Design review of a helical minibinder against ribosomal protein bS6

The site on small ribosomal subunit protein bS6, from the Terrabacteria group, posed a mixed chemical problem. Its strands exposed aliphatic and aromatic side chains among acidic and basic ones, so a binder had to cover nonpolar surface while accommodating the charges beside it.

Target sequence: MTKYEILYIIRPNIEEEAKKALVERFDSILTDNGAANLESKDWETRKLAYEIQDFREGIYHIVTLEAATDSEALSEFDRLAKINGDILRHMITKVEA

Starting binder, 85 residues: NRKEKYIRKLKEKLEEYERLLERFEEKLDEDDADDEERELISEYEFYVTVFLYLLSRAEEYSIRQLKHRANVLEMKISKAARKLQ

Folding the sequences together gives this model.
């Protein structure tokens, strides 16, 4: 089991119930495909902490999980996130070097 | 201590990334960016924001973990910036 972290941005003009459903759906994609010890939370916000320019804001969501290197959790997340119009960006990072 | 020195270096890099972001924002404000450039600026902002998140959690990582994660982000940030310049 390897520890991973996923950050993804949800578009800012999404309705709250649709956002909740989106987060729950993508959490389930991970757990249904072998992820364990899932922690899923909004980090919030948006702009850089140093208050520089008013760029595109978005809802930043953070997921930490554990998965086997051969599990389909990460590849399925990546595939579905790429085609979901409400997810603007995502990055999957292995926590260990 | 080594970790504190490294974190200070990362904060300096963040400041540099933010200054460059400001220049990219000026391009957007002037309506002087095509769709591809807008996408690249959005990518750049995303990676800088992830870099900020990493720094906000820096105490939770060993220096090895921090270096690994920062190096990945620096590479992505630099790649996007080169395409915009």
């Amino acid at each position: 089991m390897t520890k991973y972290e996923i950050l993804y941005i949800i578009r800012p003009n999404i309705e709250e119930e649709a956002k909740k459903a989106l987060v729950e759906r993508f959490d389930s994609i991970l757990t249904d495909n072998g992820a364990a010890n899932l922690e899923s939370k909004d980090w919030e916000t948006r702009k850089l902490a140093y208050e520089i320019q008013d760029f595109r804001e978005g809802i930043y969501h953070i997921v930490t999980l554990e998965a086997a290197t051969d599990s389909e959790a990460l590849s399925e997340f990546d595939r579905l996130a790429k085609i979901n119009g409400d997810i603007l960006r995502h990055m999957i990072t292995k926590v260990e070097a | 201590n080594r970790k504190e020195k490294y974190i200070r270096k990362l904060k300096e890099k963040l400041e540099e990334y933010e200054r460059l972001l400001e220049r990219f924002e000026e391009k957007l404000d002037e309506d002087d960016a095509d769709d591809e450039e807008r996408e690249l600026i959005s990518e750049y902002e995303f990676y800088v924001t992830v870099f900020l998140y990493l720094l906000s959690r820096a105490e939770e990582y060993s220096i090895r973990q921090l270096k690994h994660r920062a190096n990945v982000l620096e590479m992505k940030i630099s790649k996007a910036a080169r395409k915009l310049q």

All structures and effects described here came from computation, and none from experiment. Every mutation was in the binder, and each candidate was made from and compared with the best design up to then, called the reference.

The first candidate was Y61K/R69Q. Loop residue Y61 had rested on target V95, while R69 in helix 3 had formed a salt bridge with target E5 and touched T93. With both mutations made, predicted binding was far better, and this became the reference. K61 took over the salt bridge, and Q69 hydrogen-bonded to the same glutamate while packing on target T93 and V95. Binder Q65 also reached V95. Giving target E5 both a charged and a neutral partner probably helped, although neither mutation was tested alone.

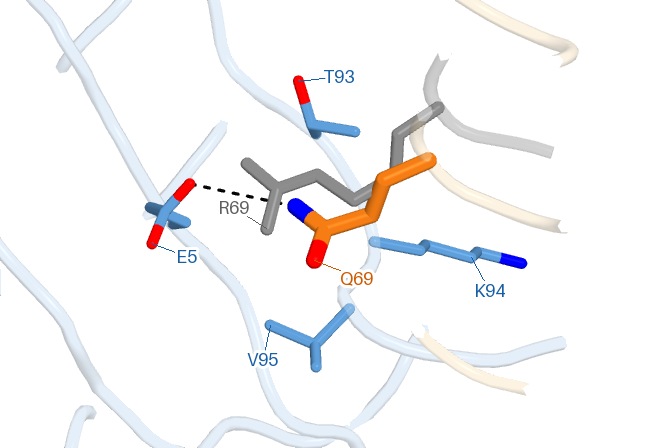
R69Q beside target E5, T93, K94 and V95, with the old side chain gray, the new one orange and target residues blue. In every panel, a dashed line is a polar contact in that particular model; the text follows the consensus of the predictions, so the two can differ.

L52Q put an amide in place of a helix 2 leucine that lay against target W43. The modelled complex held about as well as before, and the reference was kept. Q52 left the tryptophan and merely grazed target R46, suggesting that the leucine's contact contributed little.

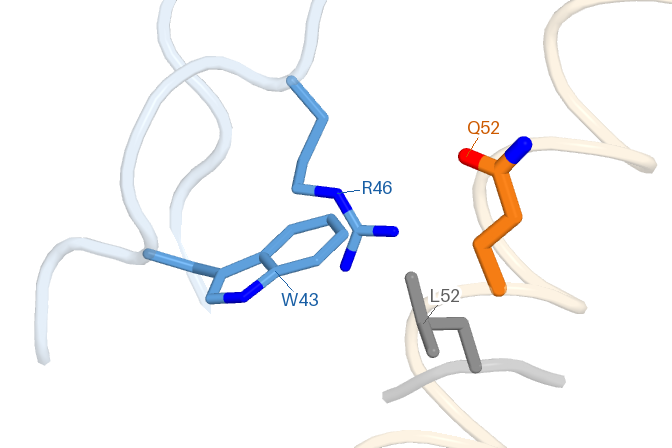
L52Q with target W43 and R46.

F46I changed a helix 2 residue whose ring sat among target I9, Y60, R89, H90 and M91. In summary, it was a large predicted setback. I46 touched only target L7 and R89, binder Y53 lost target L7, and both polar links to target E5 disappeared. A shorter, branched side chain apparently could not fill the ring's place, and the disturbance spread along the interface.

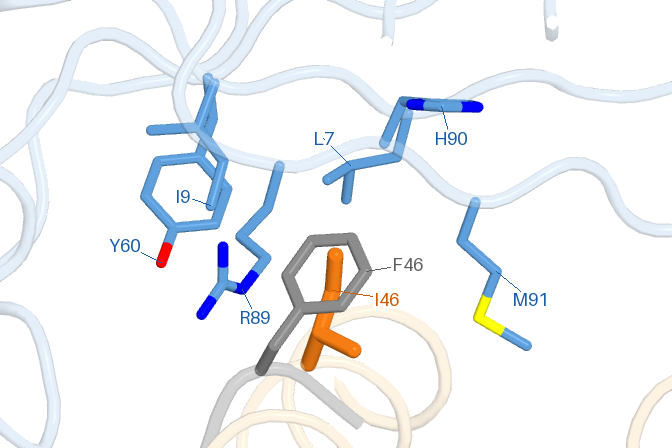
F46I among target L7, I9, Y60, R89, H90 and M91.

F46R replaced the same ring with a long, positive side chain. Binding was expected to be far poorer. No reliable bound arrangement emerged, but a charge would plausibly be unwelcome on a largely nonpolar patch next to target R89.

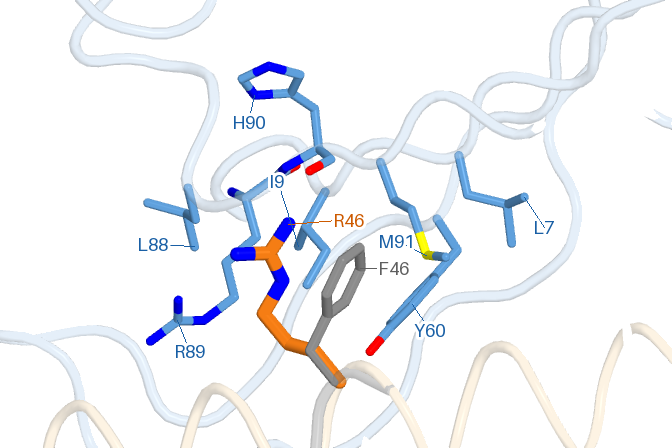
F46R laid onto the reference's pose, near target I9, Y60, R89 and M91.

E25D shortened a helix 1 glutamate that touched target A49. The computed complex stayed about as stable, and the mutation was not retained. D25 barely reached the alanine, and binder Q65 gained a hydrogen bond to target E96. Neither difference seemed to matter much.

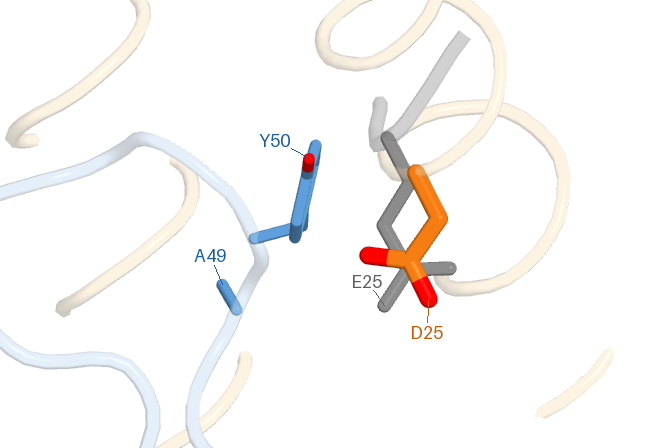
E25D near target A49 and Y50.

Q69H altered the glutamine that hydrogen-bonded to target E5 and packed on T93 and V95. The prediction amounted to a setback. H69 kept target T93 and bonded to the K94 backbone, but gave up E5 and V95, while binder V50 lost target M91. The new backbone bond apparently did not repay those losses.

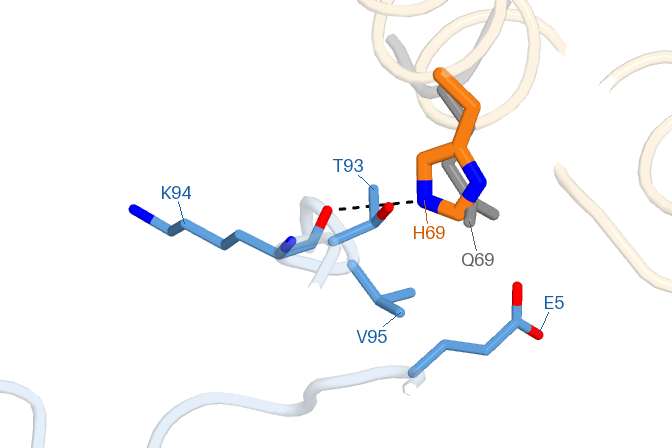
Q69H with target E5, T93, K94 and V95.

L52V/Y53F changed two helix 2 neighbors. L52 had touched target W43, and Y53 had spanned target L7, W43 and I62. With this pair, binding was likely to be poorer. F53 kept the tyrosine's partners, but V52 only brushed target R46. Binder E25, R38 and T49 also lost their contacts with target A49, Y50 and W43, respectively. Since L52Q had left the tryptophan without penalty, the missing hydroxyl at position 53 was a suspect, though the pair could not settle this.

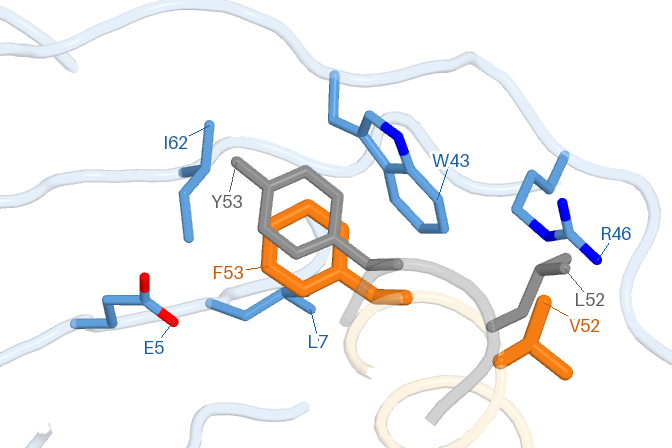
L52V/Y53F with target E5, L7, W43, R46 and I62.

F46D/Q65F put an acid in place of the ring beside target I9, Y60 and M91, and a ring in place of the helix 3 glutamine on target V95. Owing to the pair, the predicted complex weakened greatly. The binder could not be placed with confidence. Burying a carboxylate at position 46 was a plausible cause, but the share due to Q65F remained unknown.

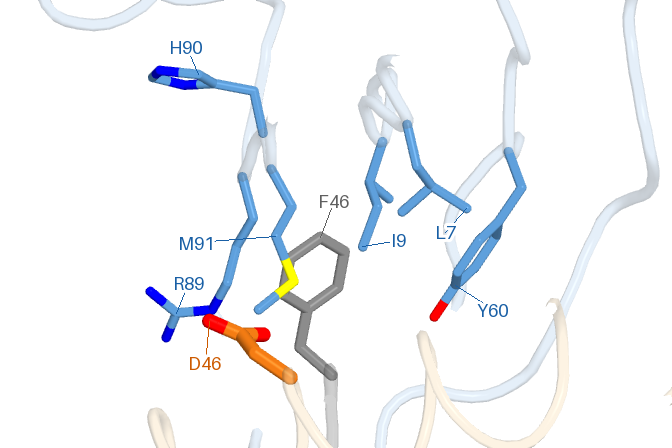
F46D among target L7, I9, Y60, R89, H90 and M91.

E25L made the glutamate touching target A49 nonpolar. It came out as a neutral change in the prediction and was set aside. L25 still packed on the alanine. Together with E25D, this suggested that neither charge nor extra hydrophobicity counted for much there.

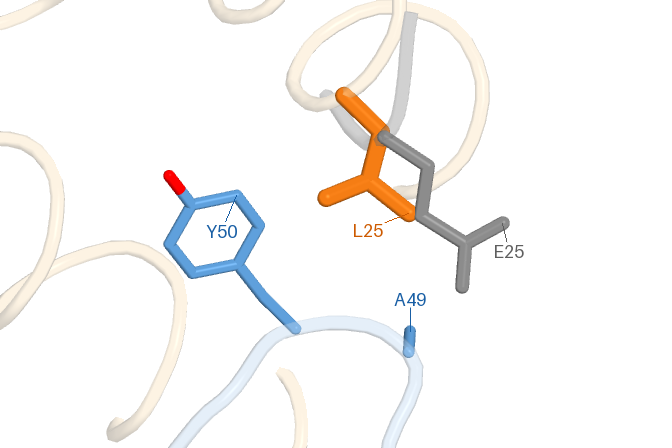
E25L near target A49 and Y50.

F46M/Q69A exchanged the ring in the patch around target I9 and M91 for a flexible chain, and removed the amide that bonded to target E5. With both in place, binding was expected to be far poorer. The model gave no dependable pose. Each position had already proved sensitive on its own, so either mutation or both could have been responsible.

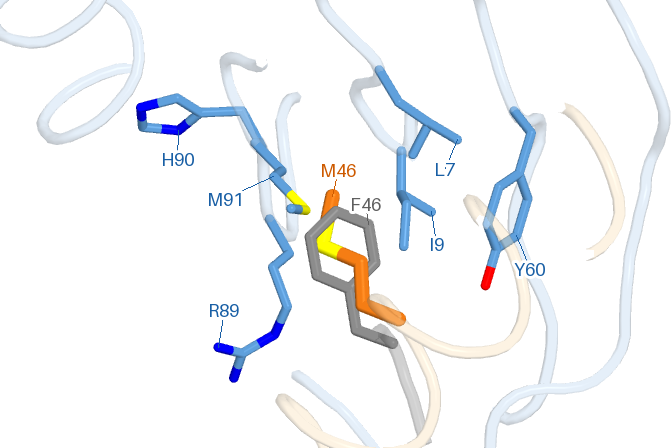
F46M among target L7, I9, Y60, R89, H90 and M91.

Q65R added a positive charge where glutamine had packed on target V95. As a result, the modelled complex weakened sharply. R65 touched target V95 and E96 but lay close to target K3, and the salt bridge from binder K61 to target E5 was lost. Repulsion from K3 and the loss of that pairing probably outweighed any benefit of approaching E96.

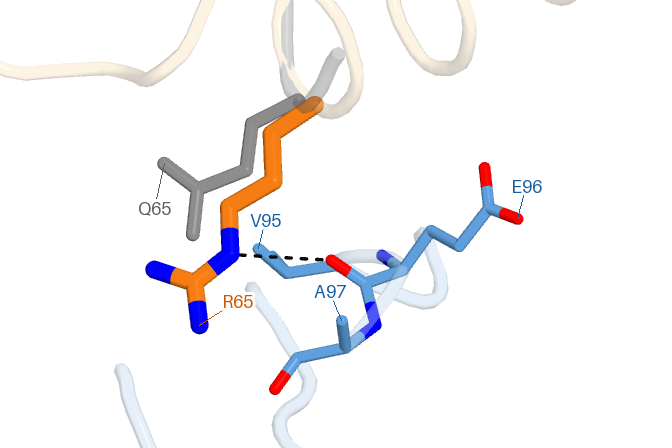
Q65R beside target V95, E96 and A97.

F46Y/L52Y introduced tyrosines in place of the phenylalanine near target I9, Y60 and M91 and the leucine on target W43. Overall, this was a large computed setback. Y46 kept all the old partners and hydrogen-bonded to the backbone of target L7 and M91, while Y52 stayed on W43, so the contacts did not explain the result. Forcing a hydroxyl against the strands may have been costly, but the bulkier residue 52 could not be excluded.

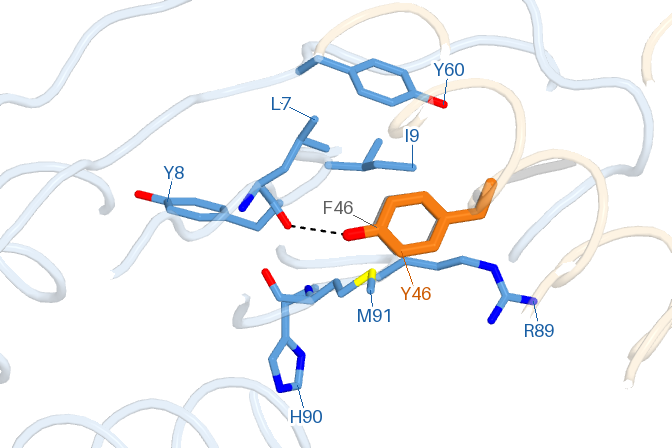
F46Y with target L7, Y8, I9, Y60, R89, H90 and M91.

E39D shortened the helix 2 acid that formed a salt bridge with target R89. With it, binding was likely to be comparable, and the reference stood. D39 kept the bridge and added a hydrogen bond involving the backbone, and binder Q65 bonded to target E96. Either acid appeared able to serve the arginine.

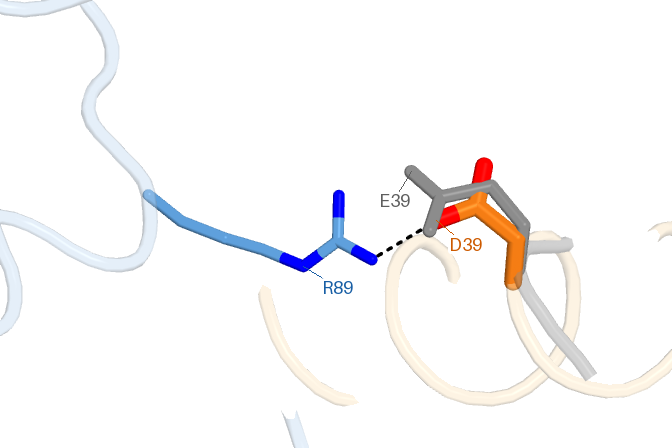
E39D beside target R89.

E45D shortened another helix 2 acid, which had leaned on target loop residues L48 and A49. Owing to this mutation, the predicted complex strengthened, and the candidate became the reference. D45 gave up L48 but stayed on A49 and hydrogen-bonded to its backbone. The shorter side chain probably held its carboxylate at a suitable distance for that bond. Binder Q65 bonded to target E96 as well, but that had also happened in neutral candidates and was a less likely explanation.

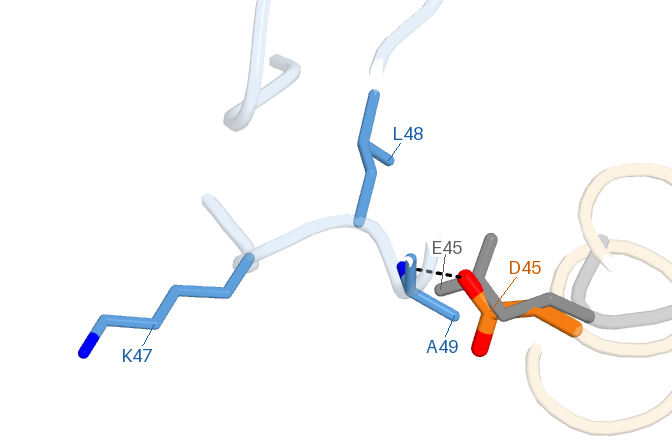
E45D beside target K47, L48 and A49.

L52I swapped the leucine on target W43 for its isomer. The computed result was a neutral change, and it was not carried forward. I52 kept the tryptophan contact, consistent with a position that had some latitude in shape.

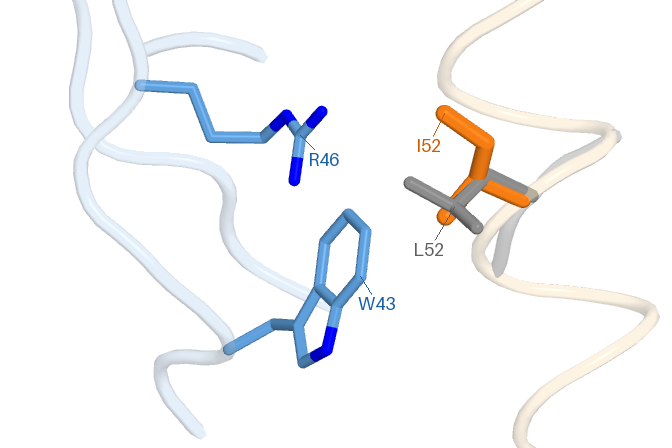
L52I with target W43 and R46.

V50F enlarged a helix 2 valine that packed on target L7 and M91. With the ring present, binding was expected to be comparable, so the valine stayed. F50 kept both partners and reached target T93, while target L7 gained binder F46 and lost binder Y53. The added bulk seemed to redistribute the packing without improving it.

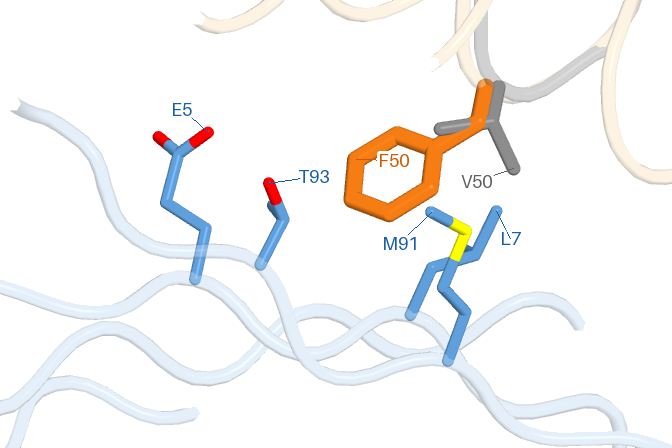
V50F with target E5, L7, M91 and T93.

E16R reversed the charge of a helix 1 residue that had no consistent contact with the target. The modelled complex remained much as before, and the reference was unchanged. R16 found no steady partner either, presumably lying too far from the interface to matter.

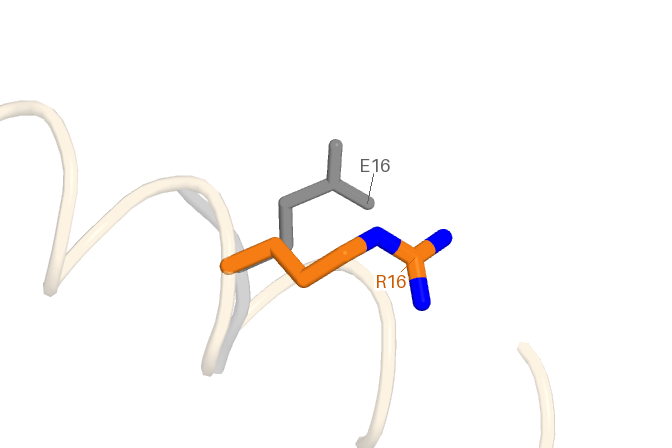
E16R, with no target residue close enough to be drawn.

Y53M replaced the tyrosine, which in this reference touched target E5 as well as L7, W43 and I62. On balance it was a predicted setback. M53 kept the nonpolar partners but lost E5. Binder R57 gained a salt bridge to target E5 and a contact with I62, and binder F46 reached target L7, yet these did not compensate. A flexible chain probably covered this surface less well than tyrosine's flat ring with its polar tip.

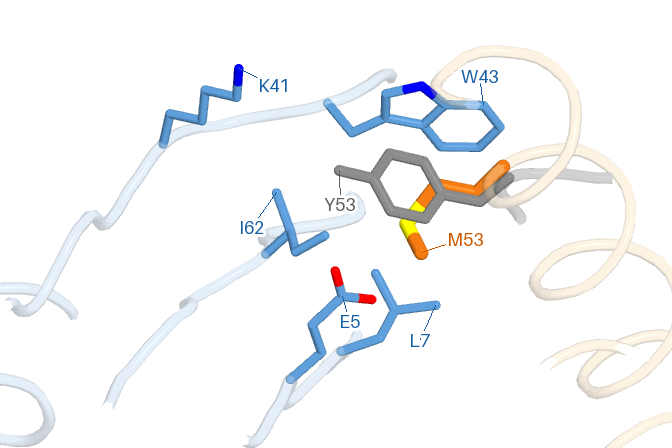
Y53M with target E5, L7, K41, W43 and I62.

Y47H put a smaller ring at a helix 2 position resting on target M91. Binding was likely to be comparable, and the mutation was not adopted. H47 still packed on the methionine, suggesting that either ring sufficed.

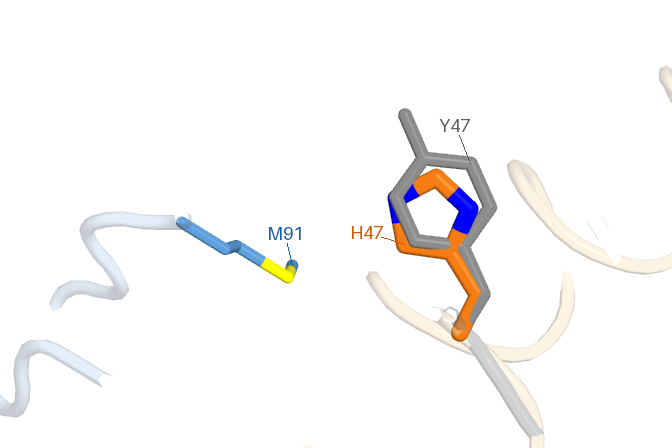
Y47H beside target M91.

The best design was therefore the one carrying E45D/Y61K/R69Q. It was predicted to bind far better than the starting design, with a confidently modelled interface.

Final binder: NRKEKYIRKLKEKLEEYERLLERFEEKLDEDDADDEERELISEYDFYVTVFLYLLSRAEEKSIRQLKHQANVLEMKISKAARKLQ

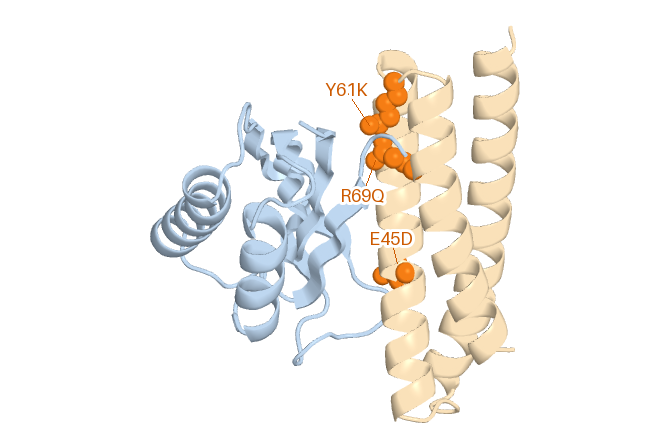
The whole final complex, with the target pale blue, the binder pale orange and the side chains that differ from the start as orange spheres.

The predictions favored a nonpolar center on helix 2, flanked by well-placed polar groups. At binder position 46 they favored phenylalanine against target I9, Y60, R89, H90 and M91. Isoleucine and arginine were each very costly there, as was every paired change that included this position. At binder position 53 they favored tyrosine across target L7, W43 and I62. Around this center, the preferred arrangement was binder K61 and Q69 sharing target E5, a short acid at binder position 45 for the backbone of target A49, and either acid at binder position 39 for target R89.

Besides replacing F46 or Y53, the changes to avoid were histidine at binder position 69 and arginine at 65, near target K3. Binder positions 16, 25, 47, 50 and 52 tolerated the single mutations tried, but offered no predicted gain.